Client: The target is an archaeal aspartate/glutamate/uridylate kinase domain-containing protein.

Target sequence: MKVIKIGGSLIDRAEEILKILKNEKVLIIPGGGVFADAVRDVYKNYNVGEREAHFMAIMAMNIFGIYLEGKGEISAREEPEGELPAILLPYRFIKDRDELPPTWDVTGDSITCYIGAELNAEEIILLKSVDGVFGDGGLINNIAASDLEITEQSVVDSFLPEVINKYKIRCRILNGREMKDLNYIFKGDKGTCINPDI

Starting nanobody, numbered sequentially along its chain: EVQLVESGGGLVQPGGSLRLSCTASGMDITYRSMGWYRQAPGNQRELAATIGYDGNTKYADSVKGRFTISRDKNTVYLQMNSLKPEDTAVYYCHLLVSTPYRRAVSYWGQGTQVTVSS

Modelled complex:
Amino acid sequence: MKVIKIGGSLIDRAEEILKILKNEKVLIIPGGGVFADAVRDVYKNYNVGEREAHFMAIMAMNIFGIYLEGKGEISAREEPEGELPAILLPYRFIKDRDELPPTWDVTGDSITCYIGAELNAEEIILLKSVDGVFGDGGLINNIAASDLEITEQSVVDSFLPEVINKYKIRCRILNGREMKDLNYIFKGDKGTCINPDI
Amino acid sequence: EVQLVESGGGLVQPGGSLRLSCTASGMDITYRSMGWYRQAPGNQRELAATIGYDGNTKYADSVKGRFTISRDKNTVYLQMNSLKPEDTAVYYCHLLVSTPYRRAVSYWGQGTQVTVSS
Repeated sequence: MKVIKIGGSLIDRAEEILKILKNEKVLIIPGGGVFADAVRDVYKNYNVGEREAHFMAIMAMNIFGIYLEGKGEISAREEPEGELPAILLPYRFIKDRDELPPTWDVTGDSITCYIGAELNAEEIILLKSVDGVFGDGGLINNIAASDLEITEQSVVDSFLPEVINKYKIRCRILNGREMKDLNYIFKGDKGTCINPDI
Repeated sequence: EVQLVESGGGLVQPGGSLRLSCTASGMDITYRSMGWYRQAPGNQRELAATIGYDGNTKYADSVKGRFTISRDKNTVYLQMNSLKPEDTAVYYCHLLVSTPYRRAVSYWGQGTQVTVSS
């Protein structure tokens, strides 16, 4: 099975992405998007604890997941087991686990890769609105997790390198705005692959 | 608002030991990754040790087996044993956190000097 995150910034591309995936053995993880932005505003303005805000942001991923269910032919569910393709609403899966810190360091990317690791996914793909990670020589095709420079402008959340190294997994960042067919996703020649250090 | 204050640096002979401390204020570091970096004169700042949110530690090859990073409450320690002249540097405590509006904000202490010299 493959695990694919649809980043929240791809809300305007949801129908097309879901149409491409509708016959594939994939588990889809929704991003937070504008719904997680509302959580950020509530956290800032109403003295919410960081732990509570973290779980509210995961519920925002559930909200986007229900939006995705309404835009295509792929059903959402709260449990990972069942027929594929499916959209996983991650809150219930995550809420009783303690392997991830409940902080702003952990967002959709780390959650997706954690879920992929727990389910022994063959491949983990993060669909974003950027081509991947860029270095001095342009787009980086392969990078070790410890070599990934985590800055304010990073394309992934700050905890992702720890997930990759702890679970000895890899993930690929792909531009979901350039996604036109299954070859773009599964040929493996686009975007940035982030690998464990050893 | 967030402050990291290092202490425990000083002058020590080769083979000696020092214990560095870094106390965080303005943020609870219970679920945070913390690190010690060092910068020798004329060099770039380099990682020496990190401790993850779950207590897992990582070390640079140059200090592995000689340095031990640990955490107790809001203080992070670096126990430095079998010190060598090449360990001479300013040691910085580092905290990397994301906020709702800013990813990967770095906080640094002002540094504490470690000098290994006979």

Consultant: All the structures and binding effects discussed here are predictions, with no measurements behind them.

Client: What happens with S98H and P100F, both in the binder's CDR3 loop?

Consultant: The variant ranks worse than the starting design. Neither has a reliable placement on the target, so contacts cannot explain the difference. The starting design remains the template, meaning the best design so far, on which each variant is built.

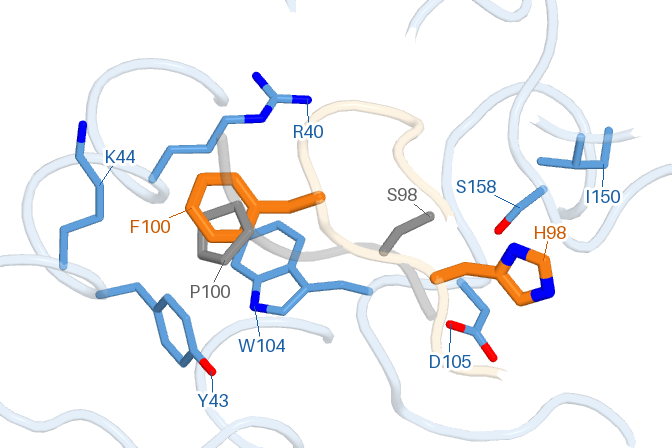
S98H and P100F near target R40, Y43, W104 and D105, with old side chains gray, new ones orange and target residues blue. Dashes in these pictures mark polar contacts in a single prediction; the text counts only contacts that most of the models share.

Client: How about S98Y with R102I, in the same loop?

Consultant: Predicted affinity falls. The edits enlarge a small polar residue and remove a positive charge, but the binding geometry is still too uncertain to blame either. Both are dropped.

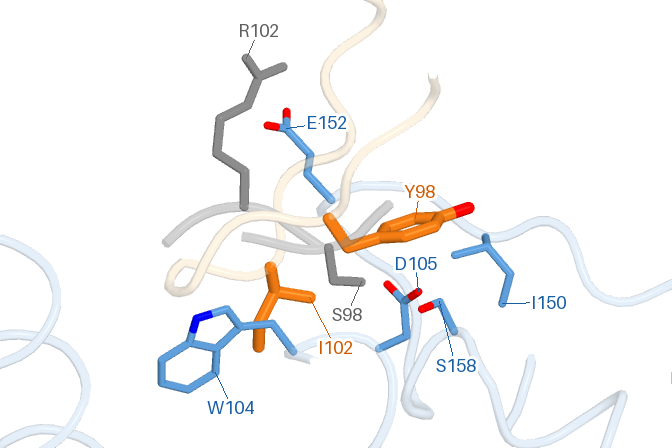
S98Y and R102I with target W104, D105, E152 and S158.

Client: And G52H in CDR2 with T99W in CDR3?

Consultant: This pair is computed to be unfavorable, so the template stands. Both edits add bulky rings, and again there is no dependable interface to interpret.

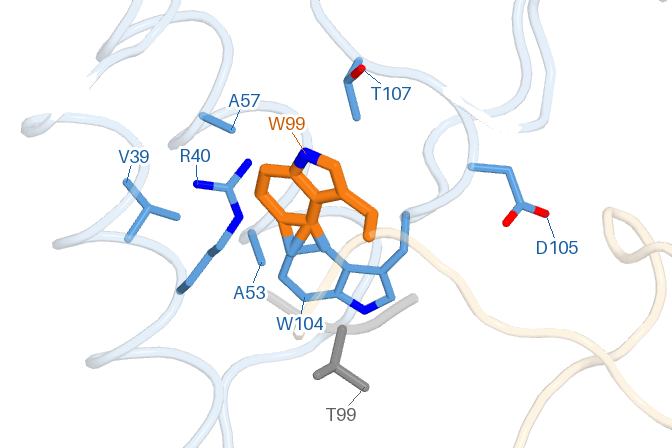
T99W near target R40, W104 and D105, with the old binder overlaid on the new pose.

Client: What do Y53K in CDR2 and S98D do?

Consultant: They rank worse and are discarded. Each introduces a charge, but with the binder's position unresolved, I cannot say what those charges face.

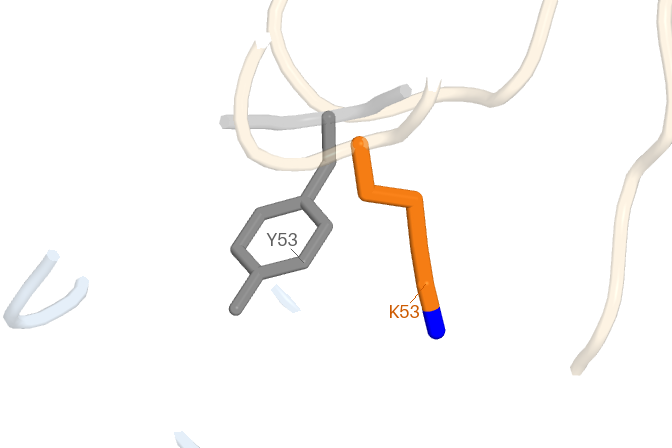
Y53K, with the old binder overlaid on the new pose and no target residue near enough to draw.

Client: What about S33R in CDR1 and A104G in CDR3?

Consultant: Predicted affinity rises, and this variant becomes the template. The binder now has a credible placement, although R33 only grazes target E162, and G104 only brushes target I150, T151 and S158. Such light contacts hardly explain the gain. Glycine may let the loop adopt a more suitable shape, but the two edits cannot be credited separately.

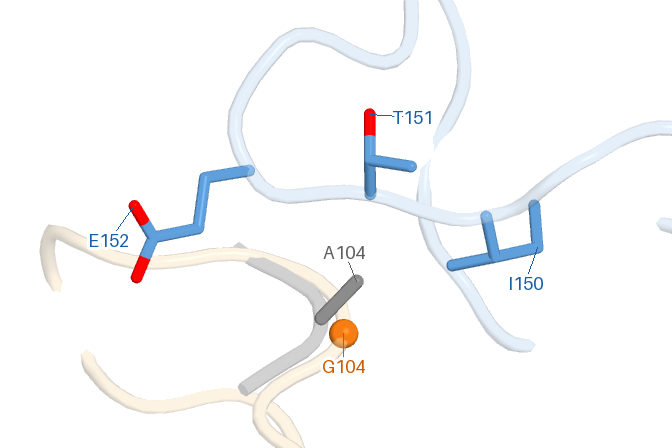
A104G beside target I150, T151 and E152.

Client: From there, how do D54F in CDR2 and R103K in CDR3 fare?

Consultant: The variant ranks far better, and both edits are carried forward. Where D54 scarcely reaches target K166, F54 rests against target F159, E162 and K166, and its backbone hydrogen-bonds to E162. A phenyl ring plausibly suits this helical patch because it can cover both an aromatic neighbor and the carbon stems of charged side chains, without bringing an acid near E162.

K103 preserves the arginine's hydrogen bonds to the backbones of target E152 and S154 and its contact with V156, and adds packing against S154. Elsewhere, binder K58 engages target S146 and forms a salt bridge with D147. The contacts change more at position 54 than at 103, though either edit may contribute.

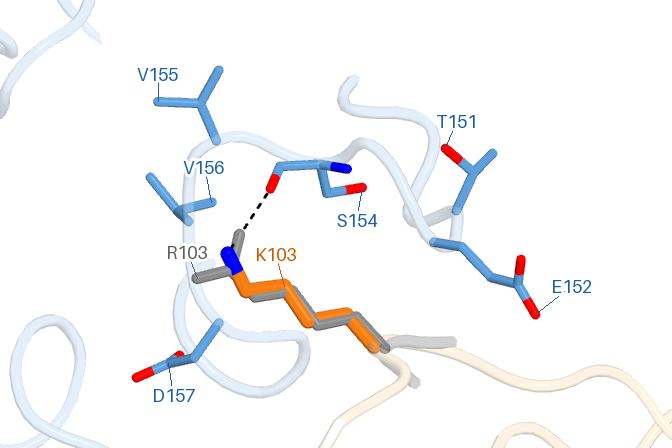
R103K among target E152, S154, V155 and V156.

Client: What comes of Y101H and G104Y in CDR3?

Consultant: They are computed to be unfavorable and are left out. Binder Y101 lies against target R40 and K44 and hydrogen-bonds to both the side chain and backbone of D41. The shorter histidine retains only the R40 contact. Y104 does settle against target I150, T151 and S158, but binder R32 loses its salt bridge to target D105. Binder R102 gains one to target D109 while approaching the like charge of K128. The losses apparently outweigh the added packing.

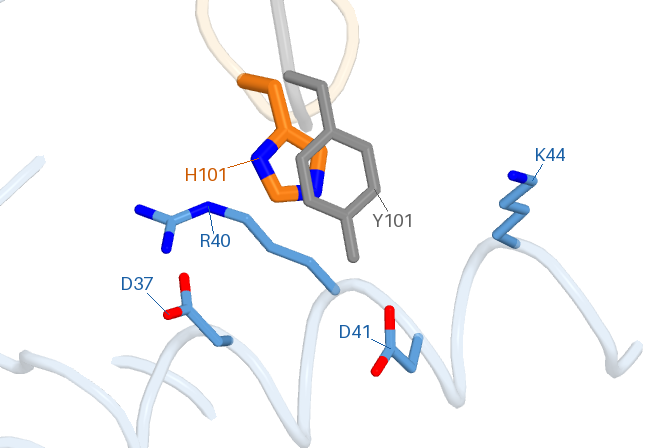
Y101H facing target D37, R40, D41 and K44.

Client: And S98K together with R102P?

Consultant: Predicted affinity falls steeply, and the template stays. Binder S98 sits against target W104 and D105, hydrogen-bonding to D105 and S158. Lysine keeps the packing but none of those bonds, suggesting that a short hydroxyl fits here better than a long cation, even beside an acid. Proline, meanwhile, gives up R102's salt bridge to target E152 and makes no lasting contact of its own. Either loss could be costly.

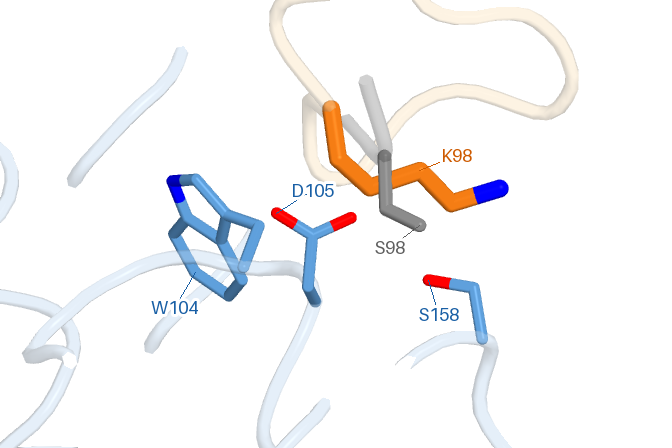
S98K next to target W104, D105 and S158.

Client: How does R33N with P100Q compare?

Consultant: It ranks far worse and is set aside. In the template, binder P100 nestles against target R40, Y43 and W104, with a backbone hydrogen bond to R40, while binder R33 only skims target E162. The variant can no longer be placed reliably. Proline's rigid ring may both shape the loop and complement the aromatic surface, but the loss of arginine could matter too.

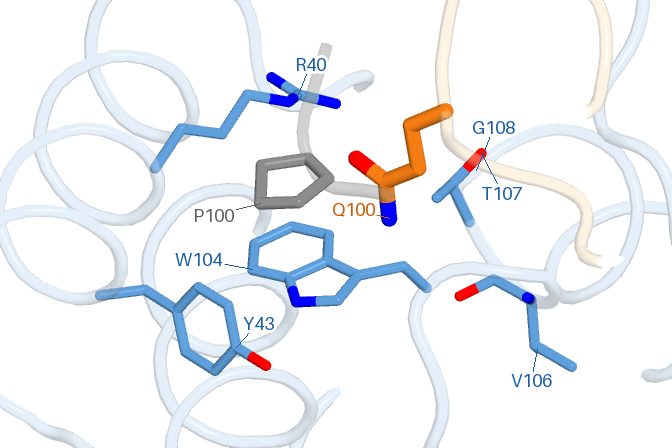
P100Q, overlaid on the earlier design's pose, near target R40, Y43 and W104.

Client: What about F54I and G104L?

Consultant: The pair is computed to be strongly unfavorable, so neither is kept. I54 still reaches target E162 and K166 but loses F159, the phenylalanine's aromatic partner. L104 adds packing against target I150, T151 and E152, plus a backbone hydrogen bond to E152. However, binder L96 comes off target I150, and binder K58 loses its salt bridge to target D147. As with tyrosine, bulk at position 104 may buy local contacts at the expense of others.

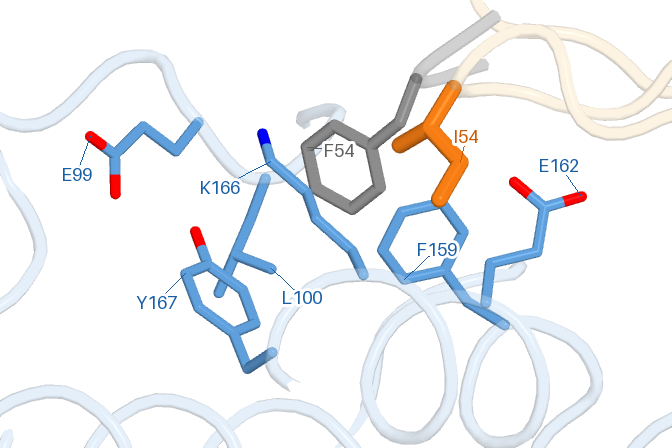
F54I with target F159, E162, K166 and Y167.

Client: What is the effect of P100T and Y101M?

Consultant: Predicted affinity falls sharply, leaving the template in place. T100 still touches target R40, Y43 and W104 but lacks the backbone hydrogen bond to R40. M101, with neither ring nor hydroxyl, holds none of tyrosine's contacts with target R40, D41 and K44. Binder F54 also loses its backbone bond to target E162. I infer that the target's R40 helix calls for specific shape and hydrogen bonding as well as nonpolar contact.

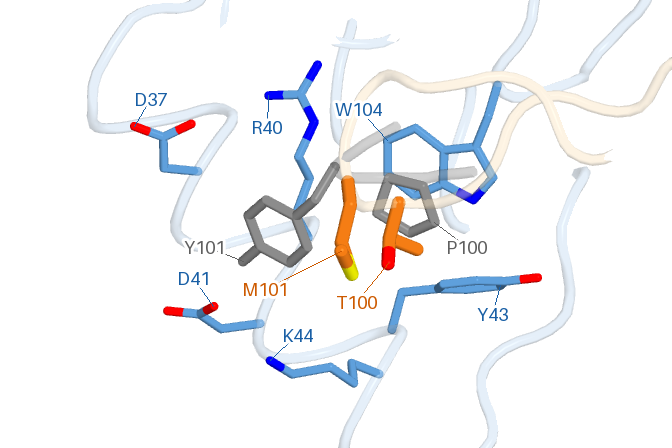
P100T and Y101M alongside target R40, D41, Y43, K44 and W104.

Client: And F54L paired with S98A?

Consultant: That variant ranks far worse and is not adopted. L54 retains phenylalanine's partners and even adds target P101. A98 keeps its packing and its backbone bond to target D105, but without a hydroxyl it loses the side-chain bonds to D105 and S158. Those bonds are a plausible cause, although the ring at position 54 disappears too, as does the salt bridge between binder K58 and target D147.

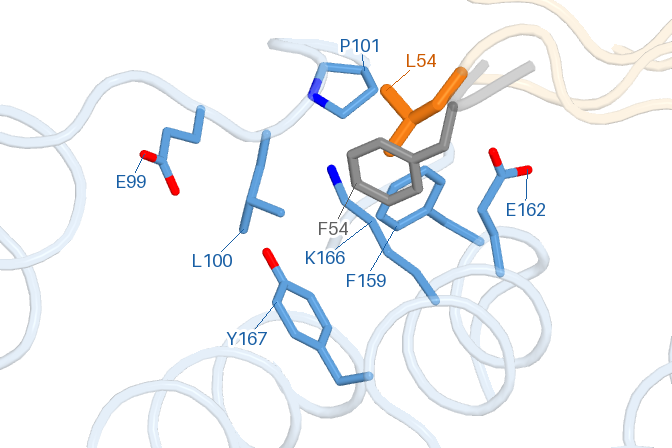
F54L amid target P101, F159, E162 and K166.

Client: What happens with Y31L in CDR1 and V97A in CDR3?

Consultant: They are computed to be favorable, and both enter the template. L31 keeps tyrosine's packing against target P101 and T103 while letting go of P102. A97, like the valine, makes only glancing contact with target D105. The gains appear nearby: binder R32 hydrogen-bonds to target T103, and binder Y53 meets target L100. Smaller side chains may let their neighbors settle closer, though which edit is responsible is unclear.

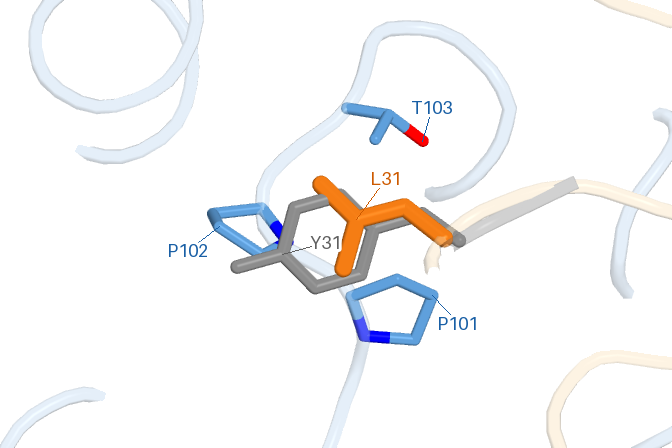
Y31L beside target P101, P102 and T103.

Client: On that template, how do Y53K and Y101E do?

Consultant: Predicted affinity falls a long way, so both tyrosines stay. K53 holds on to target P101, F159 and E162 but loses L100, and it brings a charge to a largely nonpolar patch. E101 gives up the packing against target R40 and the hydrogen bonds to D41, leaving only a faint touch on K44. Glutamate might seem suited to those basic residues, but it lacks the ring's broad face and may be repelled by D41.

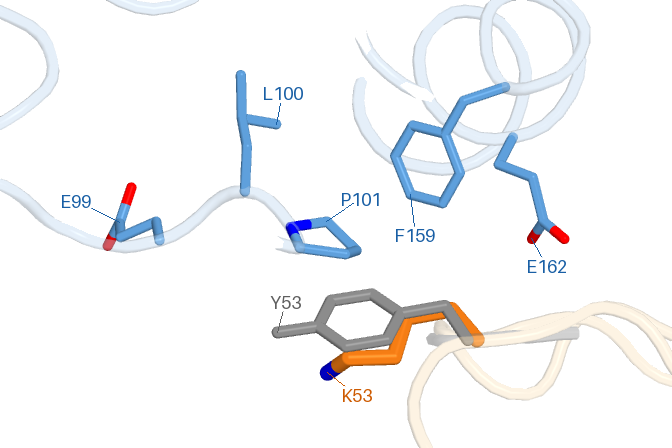
Y53K near target L100, P101, F159 and E162.

Client: What about F54Y with K103H?

Consultant: This ranks worse, and the template is unchanged. Y54 makes the same contacts as phenylalanine, so its hydroxyl finds no evident partner. H103 trades lysine's hydrogen bond to the target S154 backbone and its packing against V156 for a backbone bond to E152 and contact with D157. The links from binder R32 to target T103 and from binder Y53 to target L100 also weaken. Lysine's long, flexible chain may fit this target loop better.

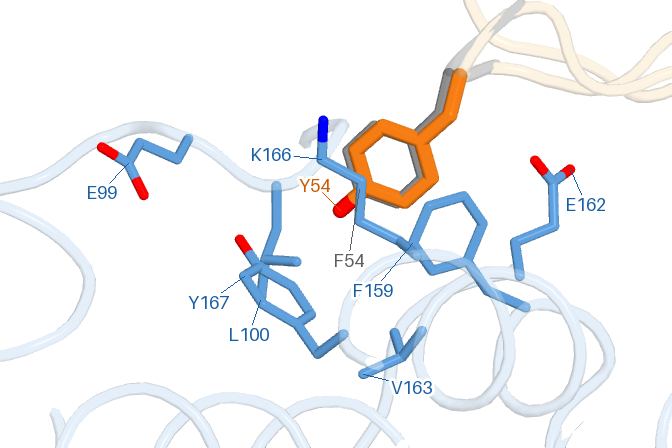
F54Y among target F159, E162, V163 and K166.

Client: And R102P combined with K103L?

Consultant: The combination is computed to be unfavorable and is dropped. P102 touches target E152 but cannot replace arginine's salt bridge. L103 makes a backbone bond to E152, yet loses lysine's contacts with target S154 and V156. Binder R32, K58 and Y101 lose hydrogen bonding as well. Removing both positive charges probably suits this acidic stretch of the target poorly.

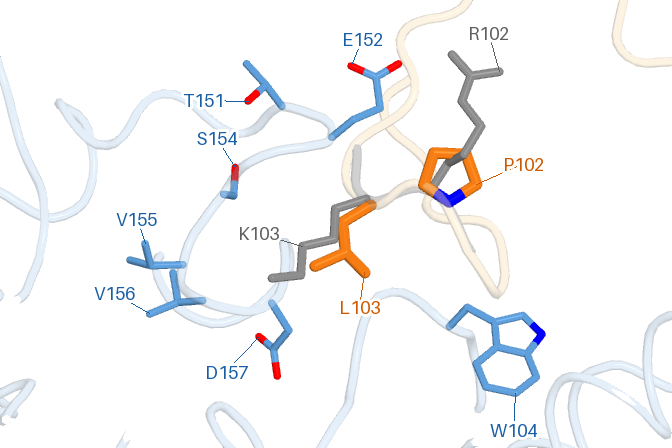
R102P and K103L with target E152, S154, V156 and D157.

Client: How do M34I in CDR1 and G104A turn out?

Consultant: Predicted affinity is essentially level, so the template is retained. Neither methionine nor isoleucine at position 34 makes a persistent target contact. A104 packs against target I150 and T151, whereas glycine only brushes this region. Binder R33 and N56 gain polar contacts with target E162, while binder Y53 and F54 lose their backbone bonds to it. These exchanges may roughly cancel.

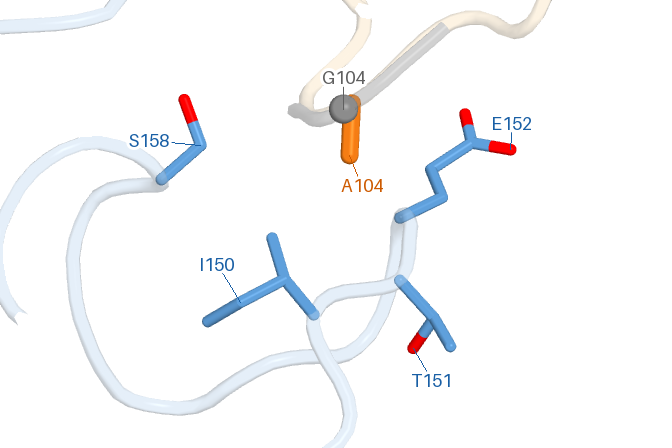
G104A next to target I150, T151, E152 and S158.

Client: Which design is best overall?

Consultant: It is the template carrying Y31L, S33R, D54F, V97A, R103K and A104G. It ranks far better than the start, and its interface is predicted with confidence.

Its sequence: EVQLVESGGGLVQPGGSLRLSCTASGMDITLRRMGWYRQAPGNQRELAATIGYFGNTKYADSVKGRFTISRDKNTVYLQMNSLKPEDTAVYYCHLLASTPYRKGVSYWGQGTQVTVSS

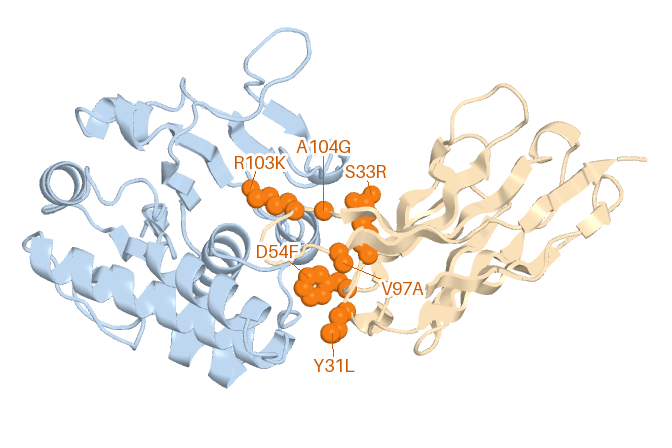
The whole final complex, with the target pale blue, the binder pale orange and side chains that differ from the start as orange spheres.

Client: So what does this target want from a binder?

Consultant: Because the edits come in pairs, preferences at single positions are inferences. In CDR2, the predictions favor aromatic Y53 and F54 against target F159 and its neighbors, with their backbones bonded to E162 and binder K58 reaching target S146. In CDR1, they favor a compact, nonpolar L31 on target P101 and T103, and a positive R32 pairing with target E50 and D105.

In CDR3, they favor a small hydroxyl at S98 for target D105 and S158, a rigid P100 against target R40, Y43 and W104, and Y101's ring and hydroxyl for target R40, D41 and K44. Long, basic R102 and K103 suit the target loop from E152 to V156, while binder L96 covers target I150.

The changes to avoid, by these predictions, are replacing the binder's S98 or P100, swapping the rings at 53, 54 or 101, removing the charges at 102 and 103, and putting a bulky residue at 104, where glycine or alanine appears to fit. Added contacts tend not to raise predicted affinity when existing hydrogen bonds and salt bridges are lost in exchange.